Mutational analysis of a minibinder against secondary thiamine-phosphate synthase

The target was secondary thiamine-phosphate synthase, or possibly one domain of it, with this sequence: MRQAHGSLTIGTRGQGLVEITREVATWLDEQRIVNGLLTVFCRHTSASLTINENAAPAVRRDLERYFSTLAPESRSYEHDDEGPDDMPAHLKTALTDVSLSIPVQDGRMVLGTWQGMYLFEHRTAPHRRTLALHVIGE

The starting design was a minibinder of 86 residues: MEEYLKIAVKLLRKIFPDMSEEKAKKMVKEAVEDEMKYNGLNEADAFKVVILKAYLKAEGKPAIFTAKDVKEFQKNFEKFAKKILN

This is the structural model for those sequences.
Amino acid sequence: MRQAHGSLTIGTRGQGLVEITREVATWLDEQRIVNGLLTVFCRHTSASLTINENAAPAVRRDLERYFSTLAPESRSYEHDDEGPDDMPAHLKTALTDVSLSIPVQDGRMVLGTWQGMYLFEHRTAPHRRTLALHVIGE
Amino acid sequence: MEEYLKIAVKLLRKIFPDMSEEKAKKMVKEAVEDEMKYNGLNEADAFKVVILKAYLKAEGKPAIFTAKDVKEFQKNFEKFAKKILN
Repeated sequence: MRQAHGSLTIGTRGQGLVEITREVATWLDEQRIVNGLLTVFCRHTSASLTINENAAPAVRRDLERYFSTLAPESRSYEHDDEGPDDMPAHLKTALTDVSLSIPVQDGRMVLGTWQGMYLFEHRTAPHRRTLALHVIGE
Repeated sequence: MEEYLKIAVKLLRKIFPDMSEEKAKKMVKEAVEDEMKYNGLNEADAFKVVILKAYLKAEGKPAIFTAKDVKEFQKNFEKFAKKILN
């Protein structure tokens, strides 16, 4: 049984989904784990993770549009000290994933044909987002 | 780039057989723009990544590939392109 830790820094350009499947797959390949469990952890409270369809670009746009209506900046929030998009970003983060757990088989993530891994940026300004990676297996 | 678009559209219509050619072209162009914007690729390289994703999906496979896989695909692209356009 072996394990490895890693980190990825992803640049975001505002609200939206950034596919990270290739970056994670590249890191995983370097670890030479054939069978195991991969964990991806988002080290932020205003950005999150999700696995969703990576075939039709319209799916990404529909998700982004839908989430913009769930916690609008025009709504009154008690926490309003850090800009109009701060509390909305925390709310959106609470509705998606802080971590992903992906089985690894034959040296690859066991994602389905239509699945991609995404970092979901909820703030409007560009950010650099840190993801912690861990894999354990053989 | 017109050749790259033809390849991508052909593959995309294998994935979505009922999709019109017009819609497929739009989808490919949007995907290429995303790759250029988010991954800093030039247009040709963005097309090649979009084509690789479409090819894997058309084969019923997840689009999982490493940076090394992309480099290898780019080196062999012309041979691949001839195969698809026949």

The site on the target combined helices, strands and loops. One helix presented Arg22, Glu23, Ala25 and Thr26, following a strand bearing Val18 and Glu19, and another presented Pro57, Arg60 and Arg61. Loops supplied Arg13, Asn54 to Ala56, and much of the stretch from Arg108 to Trp114.

All structures and effects described here were predicted by computation and judged at the interface, not measured. Each variant was made from, and compared with, the best design up to that point, called the baseline.

1. K61R and F65K together were predicted to be harmful. Both lay in a binder loop, where one conserved a positive charge and the other replaced an aromatic ring with a charged chain. Neither the starting design nor the variant could be placed reliably on the target, so contacts could not explain the result, and the baseline was unchanged.

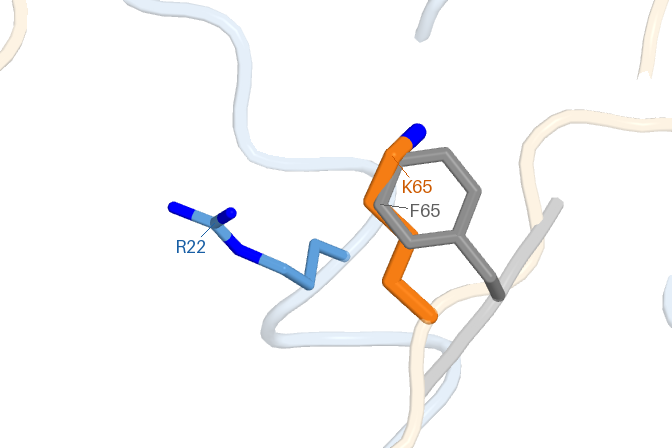
F65K is shown near target Arg22, with the old side chain gray, the new one orange and the target in blue. In every panel, a dashed line is a polar contact in that particular model; some don't hold up in repeat predictions, and the text doesn't count them.

2. With P62L and F65I, predicted affinity decreased. These mutations put branched aliphatic side chains in place of a rigid proline and an aromatic ring in the same binder loop. The binding mode remained uncertain, the two effects could not be separated, and neither mutation was kept.

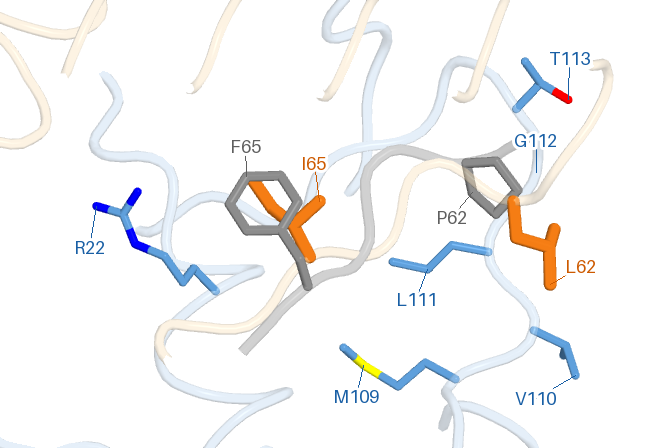
P62L and F65I are shown with target Arg22 and Met109 to Thr113.

3. A67Y and D69E, in binder helix 4, were predicted to be helpful, and the complex now had a well-defined arrangement. Binder Tyr67 lay against target Arg22, Glu23 and Thr26, making a hydrogen bond to Glu23 and a backbone hydrogen bond with Thr26. Binder Glu69 formed a salt bridge with target Arg108. A broad ring offers more packing surface than alanine, and glutamate reaches farther than aspartate, so either could have contributed. The pair entered the baseline.

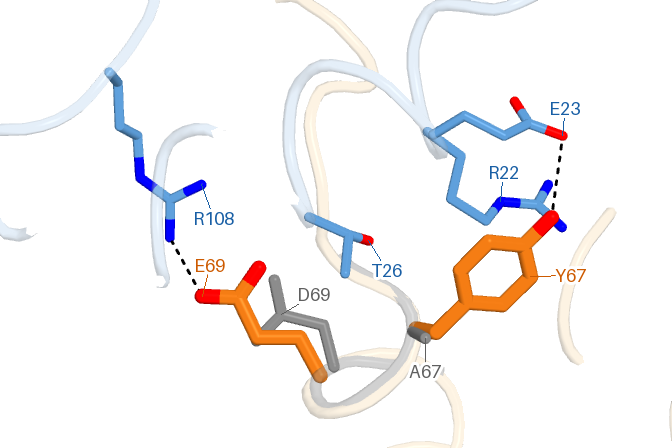
A67Y and D69E are shown with target Arg22, Glu23, Thr26 and Arg108.

4. K61R combined with V70A left predicted affinity about the same. Binder residue 61 only grazed target Thr113, whether it was lysine or arginine, and shortening binder Val70 in helix 4 removed a marginal contact with target Arg22. Both positions appeared peripheral, and the baseline was retained.

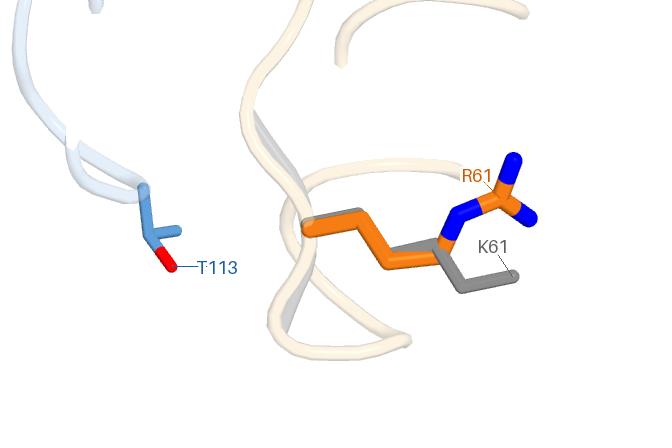
K61R is shown beside target Thr113.

5. The single mutation P62Q decreased predicted affinity. Binder Pro62 had rested against target Leu111 and Thr113, whereas the glutamine variant had no dependable placement. Proline both restricts a loop and presents a compact nonpolar surface, and a flexible, polar glutamine probably served neither role. Proline was kept.

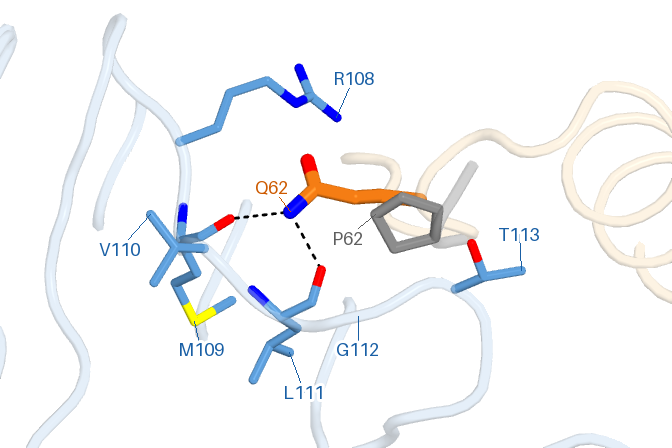
P62Q is shown with target residues Arg108 to Thr113.

6. N39K, in binder helix 2, produced a large increase in predicted affinity. The asparagine had merely brushed target Arg22, but the lysine formed a salt bridge with target Glu23 and a hydrogen bond to the backbone of target Glu19. The adjacent binder Tyr38 also gained packing against target Arg13 and Val18. A long, positively charged side chain apparently suited this acidic spot and may have helped seat the helix. This variant became the baseline.

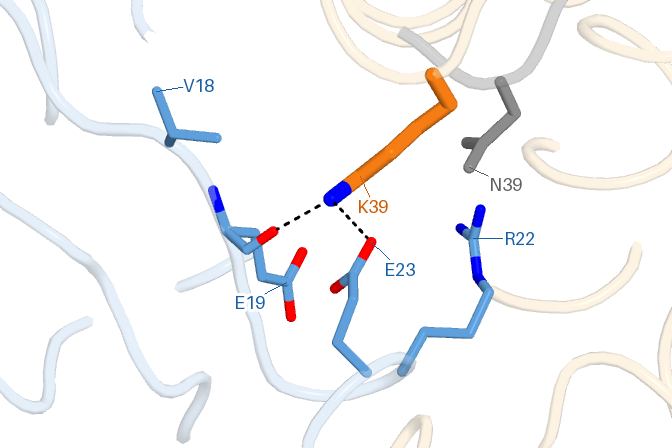
N39K is shown with target Val18, Glu19, Arg22 and Glu23.

7. V49D, in binder helix 3, was predicted to be very harmful. The valine had made little contact with target Arg22, and the aspartate formed a salt bridge with it. However, binder Glu35 lost its own bridge to that arginine, and binder Lys37 and Tyr38 lost their packing against target Arg13. Gains elsewhere, including a bridge from binder Asp34 to target Arg61, did not compensate. The new carboxylate may have competed with an existing partner and shifted the interface. It was not retained.

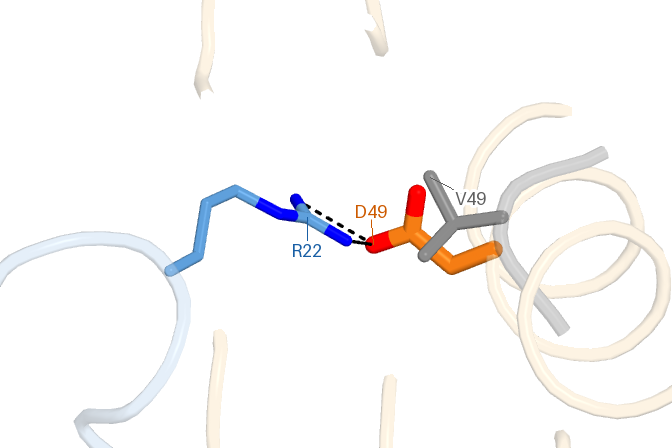
V49D is shown beside target Arg22.

8. When K39Q was paired with K61N, predicted affinity decreased sharply. Binder Gln39 lay against target Arg22 and hydrogen-bonded to target Glu23, but lacked the lysine's salt bridge and its bond to the backbone of target Glu19. Binder residue 61 stayed in glancing contact with target Thr113. The lost interactions at binder position 39 were thus the likelier cause, although the mutations were not tested separately. The baseline stood.

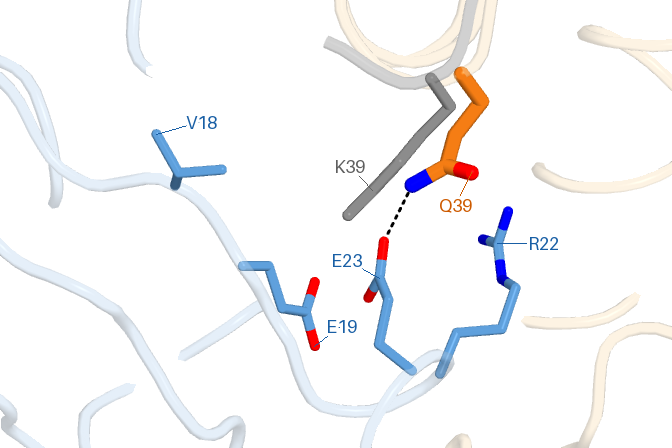
K39Q is shown with target Val18, Glu19, Arg22 and Glu23.

9. I64D increased predicted affinity. In the binder loop preceding helix 4, the isoleucine had made nonpolar contacts with target Met109 and Leu111. The aspartate exchanged these for a salt bridge and a backbone hydrogen bond with target Arg108. Charge pairing seemed to be worth more here than hydrophobic packing, and the mutation was carried forward.

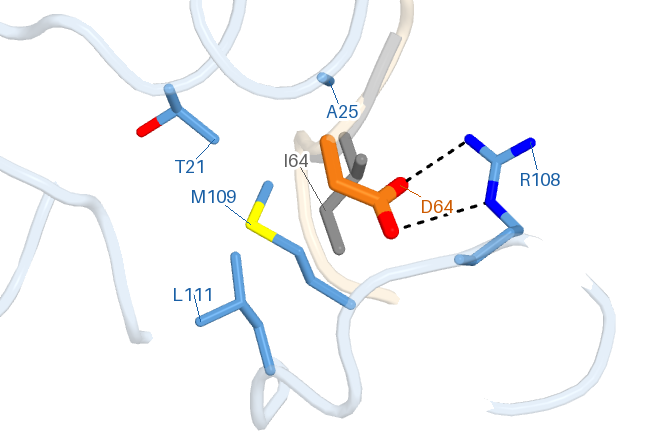
I64D is shown with target Thr21, Ala25, Arg108, Met109 and Leu111.

10. K53M, in binder helix 3, was predicted to be harmless but brought no gain. The lysine had formed a salt bridge with target Glu19, and had both leaned on target Asn54 and hydrogen-bonded to its backbone. Methionine scarcely reached either residue, so the contacts alone did not explain the tolerance. The cost of stripping water from a lysine may have offset its interactions. The baseline kept the lysine.

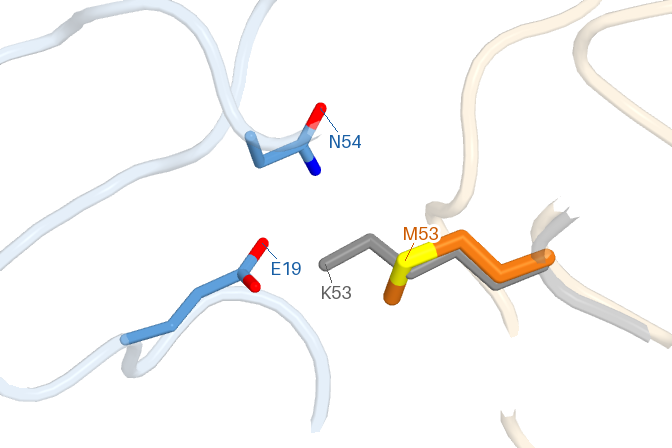
K53M is shown with target Glu19 and Asn54.

11. E35Y, in binder helix 2, caused a large decrease in predicted affinity. The glutamate's salt bridge with target Arg22 was removed, and the binder could no longer be positioned with confidence. A bulky, neutral ring was presumably a poor substitute for the carboxylate. Variant 7 had lost the same bridge, which supported its importance, and the glutamate stayed.

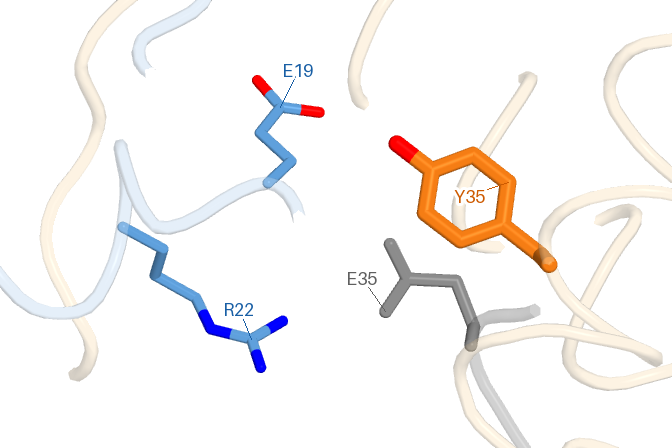
E35Y is shown with target Glu19 and Arg22.

12. Y38E and D64W were predicted to be harmful in combination. Binder Glu38 bridged to target Arg60, replacing the tyrosine's packing against target Arg13 and Val18. Binder Trp64 spread over target Thr21, Ala25, Arg108, Met109 and Leu111, but lacked the aspartate's polar bonds to Arg108. Among other shifts, binder Lys53 left target Asn54 and lay near the like charge of target Arg22. Broader packing apparently failed to repay these changes, though neither mutation could be blamed alone. Both were set aside.

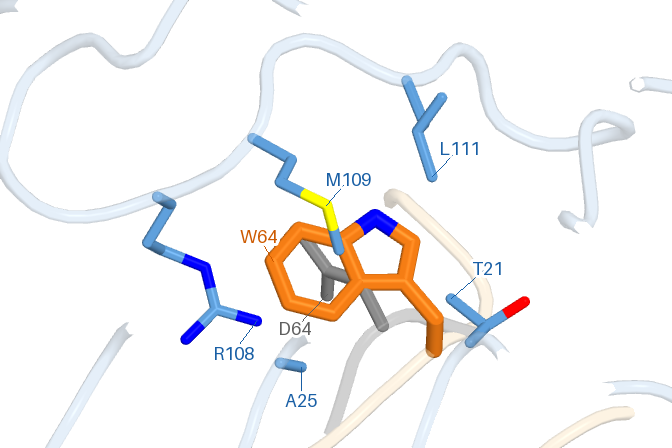
D64W is shown with target Thr21, Ala25, Arg108, Met109 and Leu111.

13. F65M with E69D made little difference to predicted affinity. Binder Phe65 had packed against target Arg22, whereas methionine only skimmed that residue and target Ala25. The shorter binder Asp69 lost the salt bridge to target Arg108, and binder Asp64 lost its backbone hydrogen bond there. The surviving salt bridge of Asp64, or new packing between binder Phe16 and target Trp114, may have cushioned these losses. The baseline was not changed.

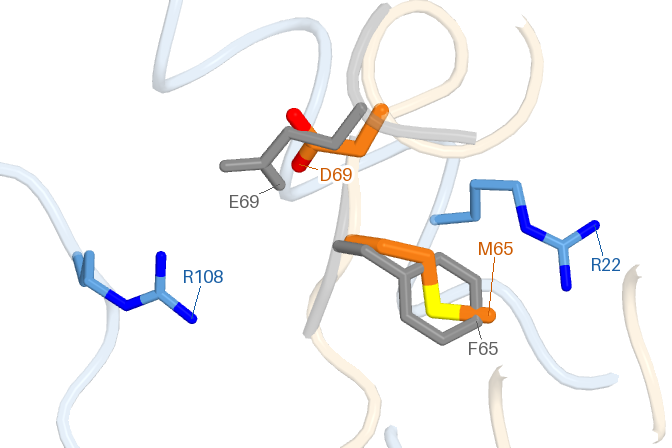
F65M and E69D are shown with target Arg22 and Arg108.

14. D34Y and Y38E, both in binder helix 2, were together predicted to be neutral. Binder Tyr34 replaced a salt bridge to target Arg60 with packing against it and a hydrogen bond to the backbone of target Glu19. Binder Glu38 gave up the tyrosine's contact with target Val18, but stayed against target Arg13 and formed a salt bridge with it. The gains and losses plausibly cancelled, and the pair was not adopted.

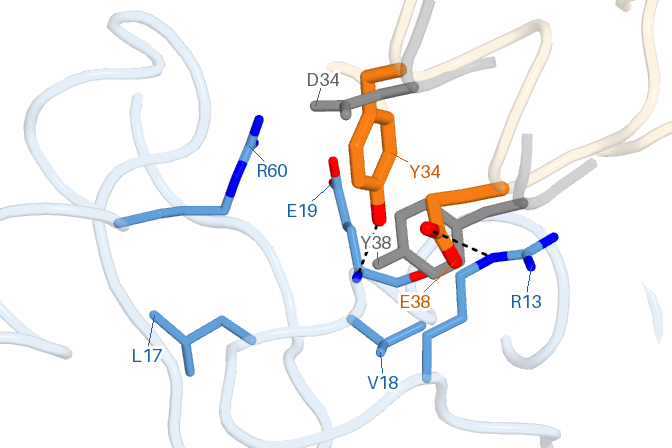
D34Y and Y38E are shown with target Arg13, Leu17, Val18, Glu19 and Arg60.

15. Predicted affinity decreased with K39T. The short, neutral threonine made only slight contact with target Arg22 and reproduced neither of the lysine's bonds to target Glu19 and Glu23. Packing was also lost between binder Glu30 and target Pro57, and between binder Tyr38 and target Arg13. Together with the asparagine and glutamine results, this suggested that the position needed both reach and positive charge. Lysine remained.

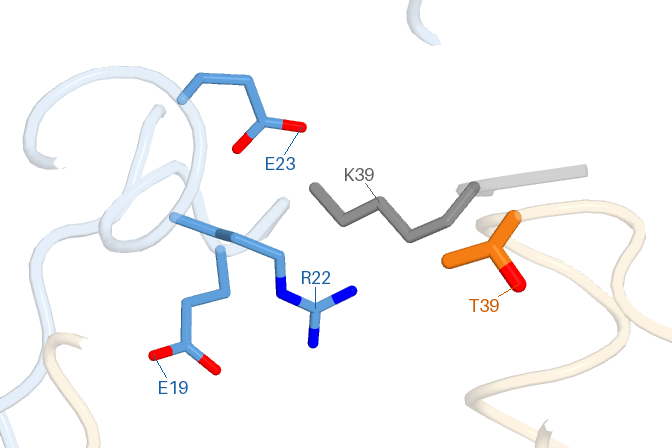
K39T is shown with target Glu19, Arg22 and Glu23.

16. K14R, in binder helix 1, left predicted affinity essentially unchanged. Neither side chain made a persistent contact with the target, and a charge-conserving exchange away from the interface would be expected to matter little. It was not carried forward.

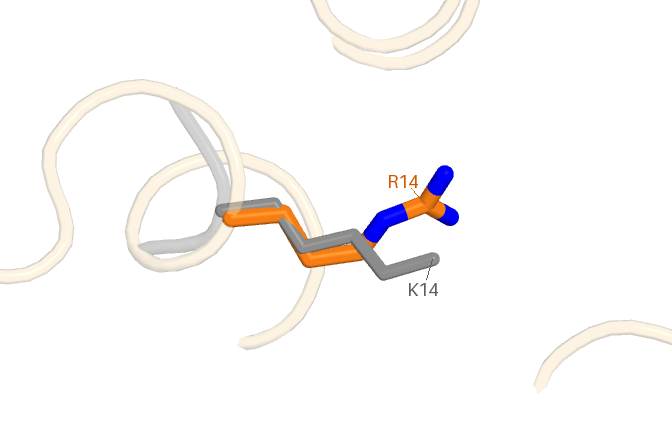
K14R is shown with no target residue near enough to be drawn.

17. A31H and Y67W together increased predicted affinity. In helix 2, binder Ala31 had made no lasting contact, whereas histidine reached target Pro57 and hydrogen-bonded to the backbone of target Ala55. Binder Trp67 preserved the tyrosine's hydrogen bonds with target Glu23 and Thr26 and its packing against target Arg22 and Thr26, though not against Glu23. The added histidine contacts offered a plausible explanation, but neither mutation was tested alone. Both joined the baseline.

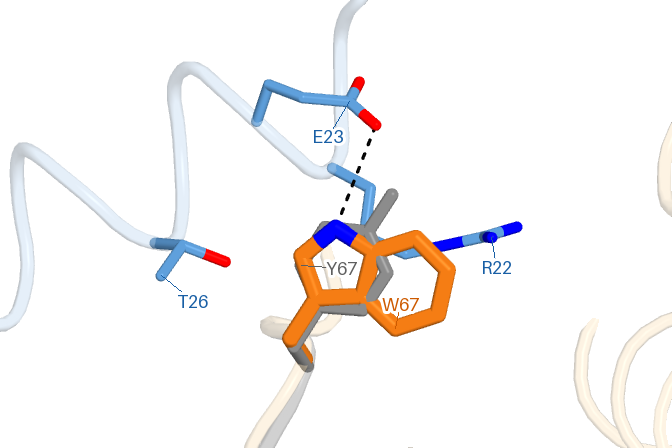
Y67W is shown with target Arg22, Glu23 and Thr26.

18. M27K and V49Y were predicted to be strongly harmful as a pair, and the variant had no reliable binding mode. Binder Met27, in helix 2, had covered target Ala56 and Pro57, a nonpolar surface probably ill suited to lysine. Tyrosine may also have been too bulky to replace binder Val49, which had sat at the edge of target Arg22. Either could have been responsible, and neither was kept.

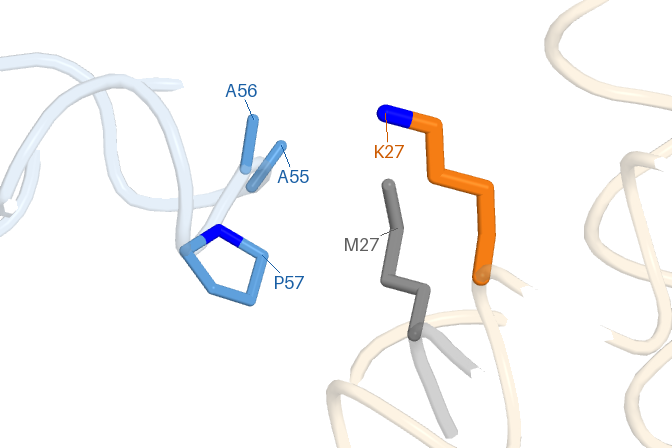
M27K is shown with target Ala55, Ala56 and Pro57.

The best design overall was variant 17, which differed from the start by A31H, N39K, I64D, A67W and D69E. Its interface was modelled with confidence, and its predicted affinity was far higher than that of the start. Its sequence was: MEEYLKIAVKLLRKIFPDMSEEKAKKMVKEHVEDEMKYKGLNEADAFKVVILKAYLKAEGKPADFTWKEVKEFQKNFEKFAKKILN

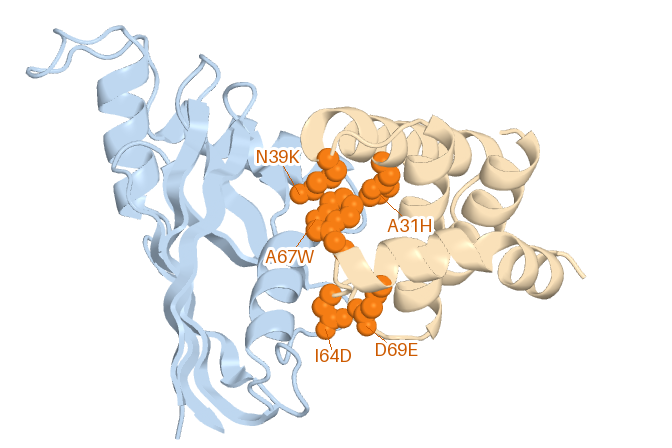
The final complex is shown with the target pale blue, the binder pale orange and the side chains that differ from the start as orange spheres.

The predictions favored a binder that matched the charges on and around the target helix bearing Arg22 and Glu23. The strongest evidence was for lysine at binder position 39, reaching target Glu23 and the backbone of target Glu19, and for glutamate at binder position 35, paired with target Arg22. In the binder loop, they favored aspartate at position 64, facing target Arg108, and proline at position 62, against target Leu111 and Thr113. Support from paired mutations was less direct, but pointed to a large aromatic side chain at binder position 67 over target Arg22 and Thr26, and to binder His31 and a nonpolar Met27 near target Pro57.

Binder positions 14 and 53 tolerated the single substitutions tried. The predictions disfavored neutral replacements for binder Lys39, tyrosine for binder Glu35, glutamine for binder Pro62, and an acidic or possibly a bulky residue for binder Val49. They also cautioned against adding a salt bridge or a broader contact surface at the expense of the charge pairs that binder positions 35, 39 and 64 already made.